# Editing a minibinder against a nuclear transport factor 2 family protein

A phenylalanine lies near the end of a strand in the target, a nuclear transport factor 2 family protein, among valines, acidic side chains and a short loop. An 83-residue minibinder meets this surface with its third and fourth helices and the loop between them. All structures and binding outcomes described here are computed predictions, and none has been measured.

Target sequence: MQDIPDKAAIEAAGLDILDRHMAALNAYDAKAMAALMHFPHPRLAEGKVTVYDGPDSNPMDLFDRLKAQDDWHHSEWNERELIQFNANKAHWRLVYTRFRTDGSVIGVYDSLYILTRLDGRWGIQSRSSFGP

Starting binder: GDDDDDALDALLAGGPVEDFTDEDLAEVAAAVGLSADVVIDLHKSLMRAQEDFKRRNGRKLSQKSLKKILRAMIKRSRELAAQ

A model of the two together, with the target as the first chain:
Amino acid sequence: MQDIPDKAAIEAAGLDILDRHMAALNAYDAKAMAALMHFPHPRLAEGKVTVYDGPDSNPMDLFDRLKAQDDWHHSEWNERELIQFNANKAHWRLVYTRFRTDGSVIGVYDSLYILTRLDGRWGIQSRSSFGP
Amino acid sequence: GDDDDDALDALLAGGPVEDFTDEDLAEVAAAVGLSADVVIDLHKSLMRAQEDFKRRNGRKLSQKSLKKILRAMIKRSRELAAQ
């Protein structure tokens, strides 16, 4: 009862985490990316569940392949919507674009991120993607 | 903007991204210092991405998203042309 969720505060915290996640991704900074997560961190995509067990499980591994295969250069958020939440959990519907070096689009993908607040820290606990 | 953004802003205000013609895109390309073929090809790439998104998700990207993506594509191409 005393912890009735403040939507604006939860939304602002989530947007900050998502901004920093995208910045870490685009800087190719696996340590910064891991610092924004909670572990274990399952990612659901392509009919698979990949569980990253800790910060040194290389959460950038997908992007190693995307750079080599698709000329991935950077990503951007297109849509970010807080759809369900309480004081300690937030579900975010997200749309993001992957760009090649020349500015053309690899693809645009729908996704769901689950953020959790554990020991006073919000972090990305899980990702579900409609892209690879 | 005071630079070349006015032509792009006018295009993006003028209608659905799907309805942009090659002539519209060529005018923007000229205004931002890119070849018409580059901007036309970026638009084609975006339309393919929209079709893929619709197929996967059963819904269209919003016009806000399409316009944001097209602006980002053109911005990147201008950065490359300036190198």

At the outset, binder helix 4 covers that phenylalanine, F99, while helix 3 runs along the target from S104 to D110. Each round edits the parent sequence, meaning the best design so far, and is compared with it.

## Round 1: N57->M + M73->W

With N57->M + M73->W, the design ranks worse, and both edits are dropped. On helix 3, binder residue 57 trades target D110 for F130. On helix 4, the tryptophan keeps target F99 and V105 but exchanges G103 and S104 for T97 and V108. The binder shifts, and its I69 leaves target F99. The bulky ring may force this movement, although neither edit is tested alone.

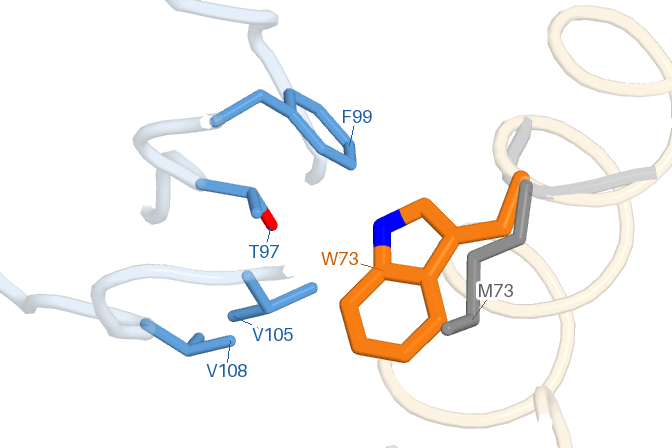
M73->W near target T97, F99, V105 and V108, with the old binder laid onto the new pose, the old side chain gray, the new one orange and target residues blue. Only one of the repeated predictions is pictured each time, with dashes for its possible hydrogen bonds; some don't hold up in repeat predictions, and the text doesn't count them.

## Round 2: S62->A

S62->A leaves predicted affinity about the same and is not kept. The serine, in the binder's connecting loop, hydrogen-bonds to target E79, which alanine only grazes. That bond appears dispensable, perhaps because binder S65 also engages E79.

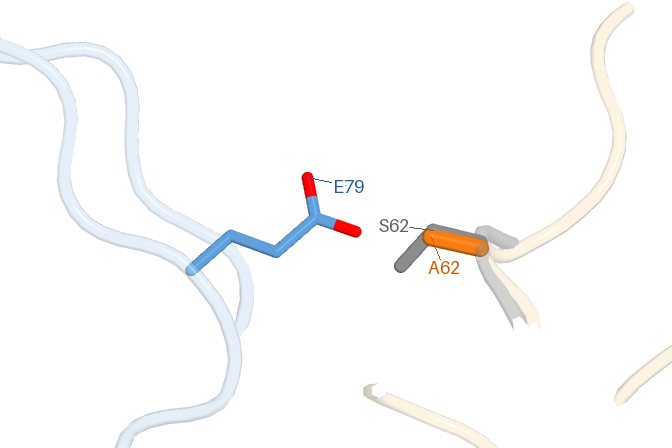
S62->A beside target E79.

## Round 3: A72->S

A72->S improves the modelled interface and enters the parent sequence. Like the alanine, this helix 4 serine rests against target F99, but its hydroxyl adds a hydrogen bond to target E76. Binder K68 also gains a salt bridge to that glutamate, and binder R76 settles against target H73. A small polar group plausibly suits this border between an aromatic ring and a carboxylate.

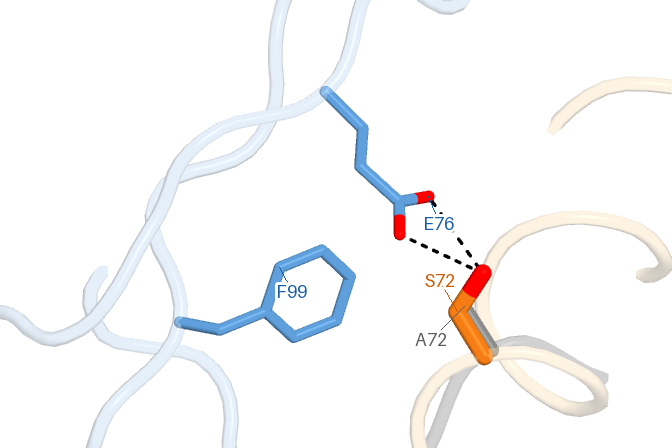
A72->S with target E76 and F99.

## Round 4: F53->Y

After F53->Y the ranking is essentially unchanged, so phenylalanine stays. The helix 3 ring still lies against target V108 and D110 and gains a hydrogen bond to D110, but it leaves Y109. Binder L42 and M73 also lose some contact with the target loop, so gains and losses may cancel.

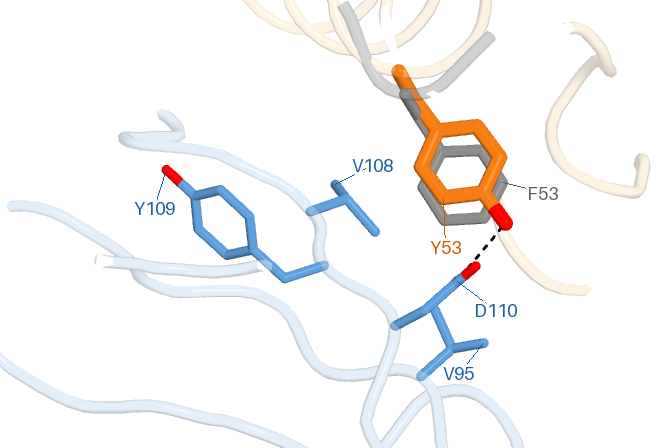
F53->Y among target V95, V108, Y109 and D110.

## Round 5: A49->M

Predicted affinity decreases sharply with A49->M, and the edit is discarded. Either side chain touches target V105 from helix 3, but with methionine, binder S45 loses its hydrogen bond to the V105 backbone, and binder L42 and M73 part from target S104 and F99, respectively. The longer chain may fit poorly where the helix approaches the target closely.

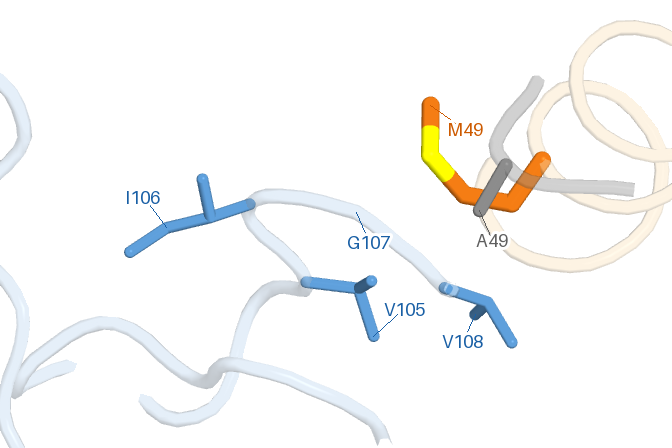
A49->M beside target V105, I106, G107 and V108.

## Round 6: S65->T + S72->D

The pair S65->T + S72->D ranks level with the parent sequence and is not adopted. On helix 4, threonine preserves the hydrogen bond to target E79 and adds contact with N78. Aspartate stays against target F99 but replaces the bond to target E76 with a close approach of negative charges, and binder K68 loses its salt bridge. Either the threonine compensates or these interactions matter less than round 3 suggests.

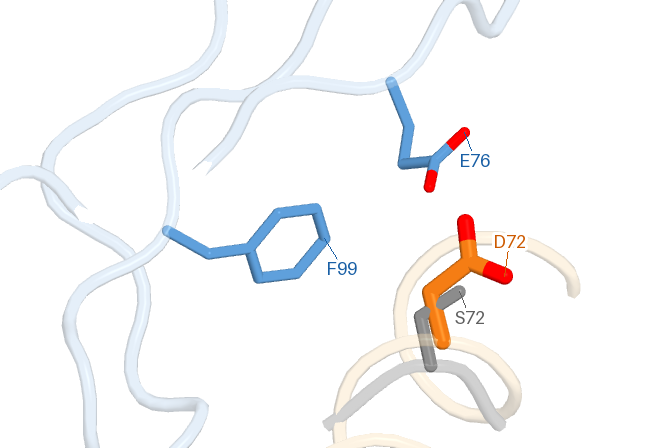
S72->D with target E76 and F99.

## Round 7: A49->I

A49->I makes no appreciable difference to predicted affinity, and alanine remains. Isoleucine reaches target V108 as well as V105, while binder R56 gains a bond to the V108 backbone. Binder L42 and S45 lose the same contacts as in round 5, so those losses alone cannot explain the methionine result. Shape may matter more than bulk here.

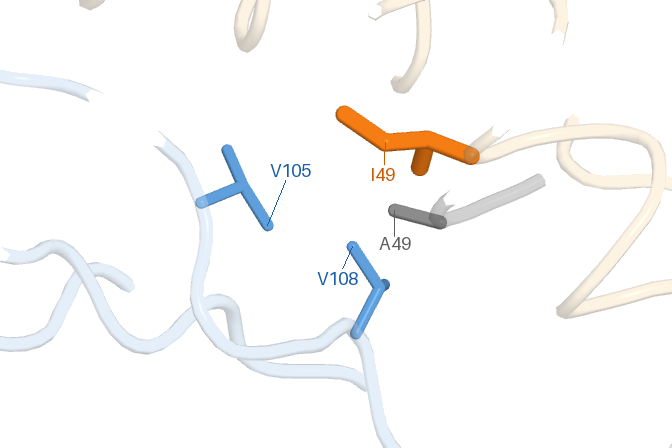
A49->I beside target V105 and V108.

## Round 8: M47->R + R76->H

With M47->R + R76->H, predicted affinity increases, and both edits are carried forward. Binder residue 47, on helix 3, has no persistent target contact in either form. On helix 4, histidine preserves the arginine's contact with target G103 and its bond to the T101 backbone, while moving from target H73 to H74. Binder S65 gains a bond to target N78, although the salt bridge from binder K68 and the contact of binder S72 with target F99 disappear. Its location makes the histidine the likelier contributor, but the two effects cannot be separated.

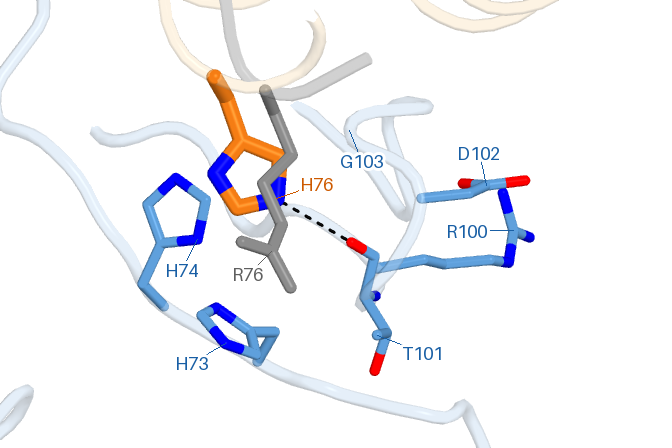
R76->H among target H73, H74 and R100 through G103.

## Round 9: R56->W

The modelled interface deteriorates greatly with R56->W, which is rejected. In the current parent sequence, this helix 3 arginine lies against target Y109 and F130 and hydrogen-bonds to the F130 backbone. Tryptophan instead touches target G131 and P132. A rigid ring probably cannot reproduce arginine's combination of flexible reach and hydrogen-bond donors at the tip.

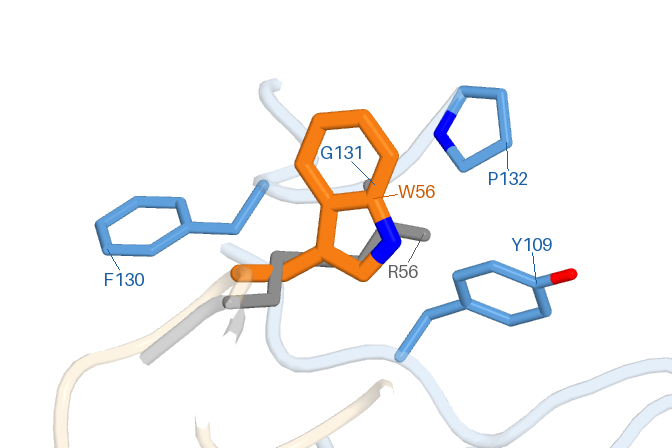
R56->W with target Y109, F130, G131 and P132.

## Round 10: S45->N

Predicted affinity holds steady with S45->N, and the parent sequence stands. Like serine, asparagine on helix 3 touches target S104 and bonds to the V105 backbone. It also leans on V105, while binder A49 loses that contact. Either small polar side chain seems able to fill this role.

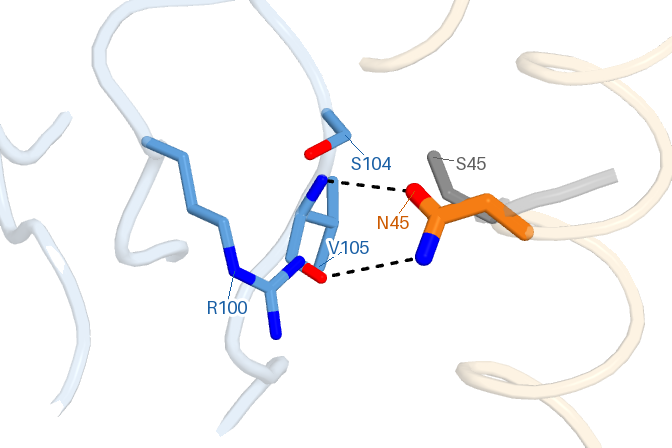
S45->N near target R100, S104 and V105.

## Round 11: A49->F + R56->Y

A49->F + R56->Y ranks far worse, and neither edit is retained. Phenylalanine extends from target V105 to I106 and G107, while tyrosine gives up the arginine's hold on target Y109 and F130 without finding a stable partner. Binder L42 and S45 also lose packing against the target loop. Crowding at position 49 and removal of the arginine are both plausible causes.

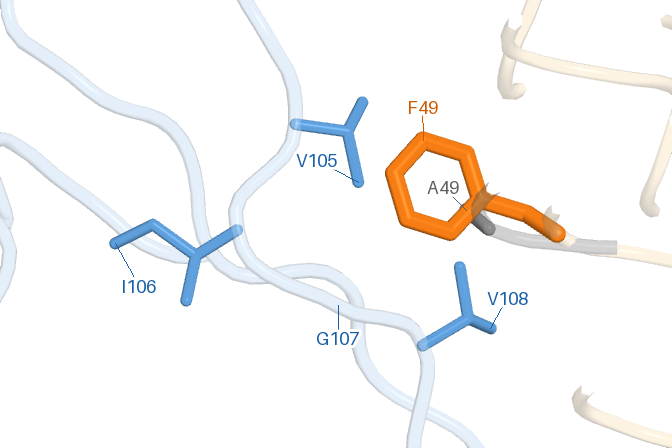
A49->F beside target V105, I106, G107 and V108.

## Round 12: K68->M

K68->M has little effect on the ranking and is left behind. On helix 4, the lysine's hydrogen bond to the backbone of target W77 gives way to methionine packing against N78, and binder S65 loses its bond to N78. The new packing may offset the lost polar contacts.

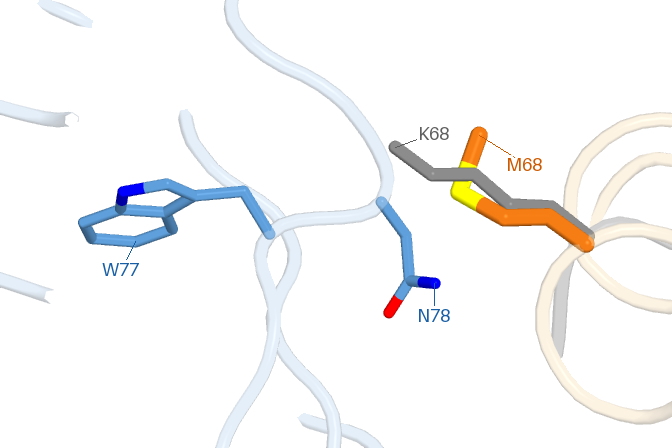
K68->M beside target W77 and N78.

## Round 13: R56->F

R56->F brings a large decrease in predicted affinity, so arginine stays. Phenylalanine loses target Y109 and F130 and forms no lasting contact elsewhere, while binder L42 and M73 come away from target S104. Together with round 9, this suggests that an aromatic ring cannot replace the arginine's packing and backbone bond.

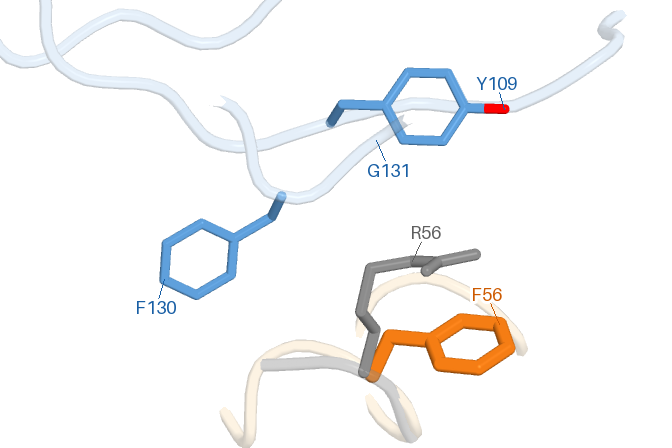
R56->F with target Y109, F130 and G131.

## Round 14: L42->Q + S72->T

Under L42->Q + S72->T the modelled interface deteriorates, and the pair is set aside. On helix 3, leucine's packing against target G103 and S104 becomes a glutamine hydrogen bond to the D102 backbone. Threonine keeps the serine's bond to target E76 and presses against both E76 and F99. Lost leucine packing may be responsible, but a cost from threonine's extra methyl group cannot be excluded.

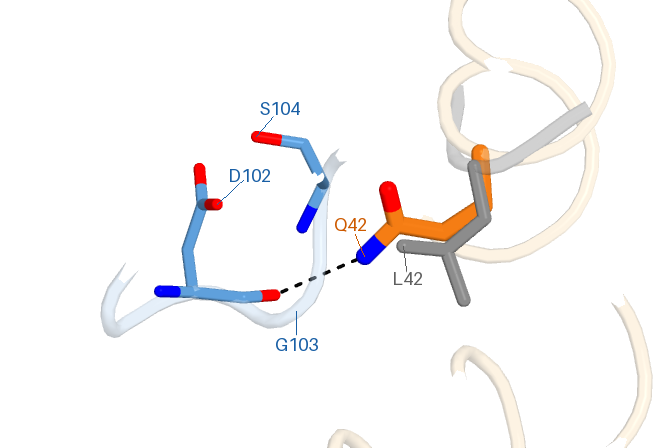
L42->Q near target D102, G103 and S104.

## Round 15: L42->R + F53->A

The design carrying L42->R + F53->A ranks worse and is not taken forward. Arginine, like glutamine, swaps packing on target G103 and S104 for a bond to the D102 backbone. Alanine scarcely reaches target V108, whereas phenylalanine covers V108, Y109 and D110. Binder N57 gains bonds to the target backbone there, apparently too little to compensate. Both edits remove hydrophobic contact, and either could account for the result.

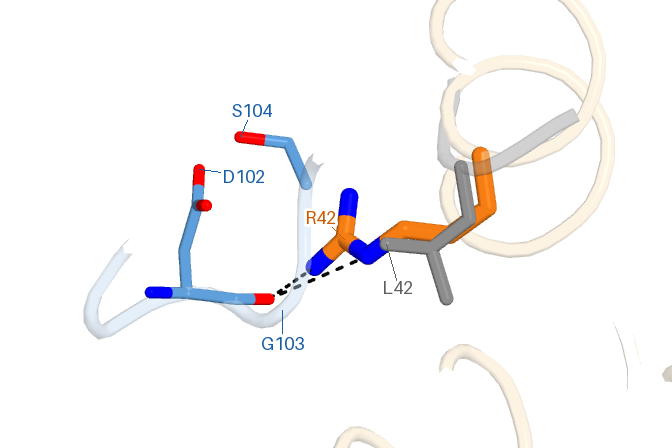
L42->R near target D102, G103 and S104.

## Round 16: E18->P

E18->P decreases predicted affinity and is not kept. Neither residue at this binder loop position makes sustained contact with the target. Binder S65 loses its bond to target N78, but that also happens without penalty in round 12, so the contacts do not explain the outcome.

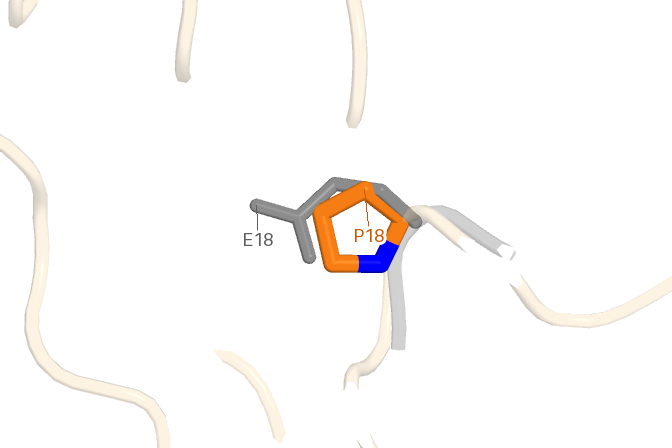
E18->P, with no target residue close enough to be drawn.

## The final design

The best design is that of round 8, carrying M47->R + A72->S + R76->H. It ranks far better than the starting binder, and its interface is predicted with confidence.

Final binder: GDDDDDALDALLAGGPVEDFTDEDLAEVAAAVGLSADVVIDLHKSLRRAQEDFKRRNGRKLSQKSLKKILRSMIKHSRELAAQ

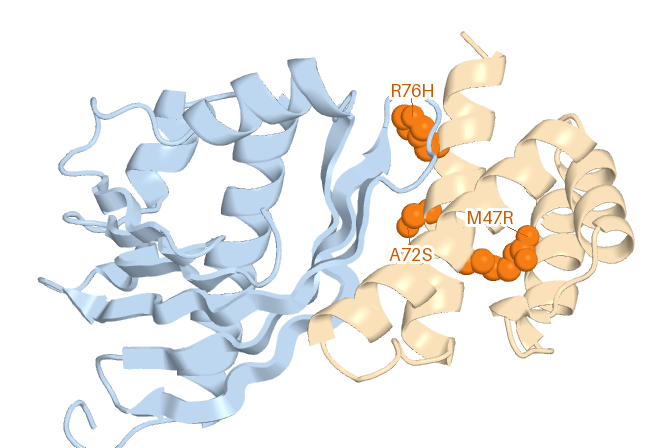
The final complex, with the target pale blue, the binder pale orange and the side chains that differ from the start as orange spheres.

## What the target wants from a binder

The predictions favor a hydrophobic centre bordered by hydrogen bonds. Binder I69 and M73 cover target F99, binder A49 and M73 meet target V105, and binder F53, L61 and I69 surround target V108. At the border, they favor serine at binder position 72, bonded to target E76, and histidine at 76 against target H74 and the adjoining loop, though the histidine is tested only alongside arginine at 47. The clearest preference is for arginine at binder position 56, reaching target Y109 and the F130 backbone.

Alanine at binder position 62, methionine at 68, asparagine at 45, tyrosine at 53 and isoleucine at 49 are each tolerated without predicted gain. The predictions disfavor aromatic residues at 56, methionine at 49 and proline at 18. On the weaker evidence of paired edits, they also favor keeping leucine at 42, a ring at 53 and methionine at 73, and avoiding phenylalanine at 49.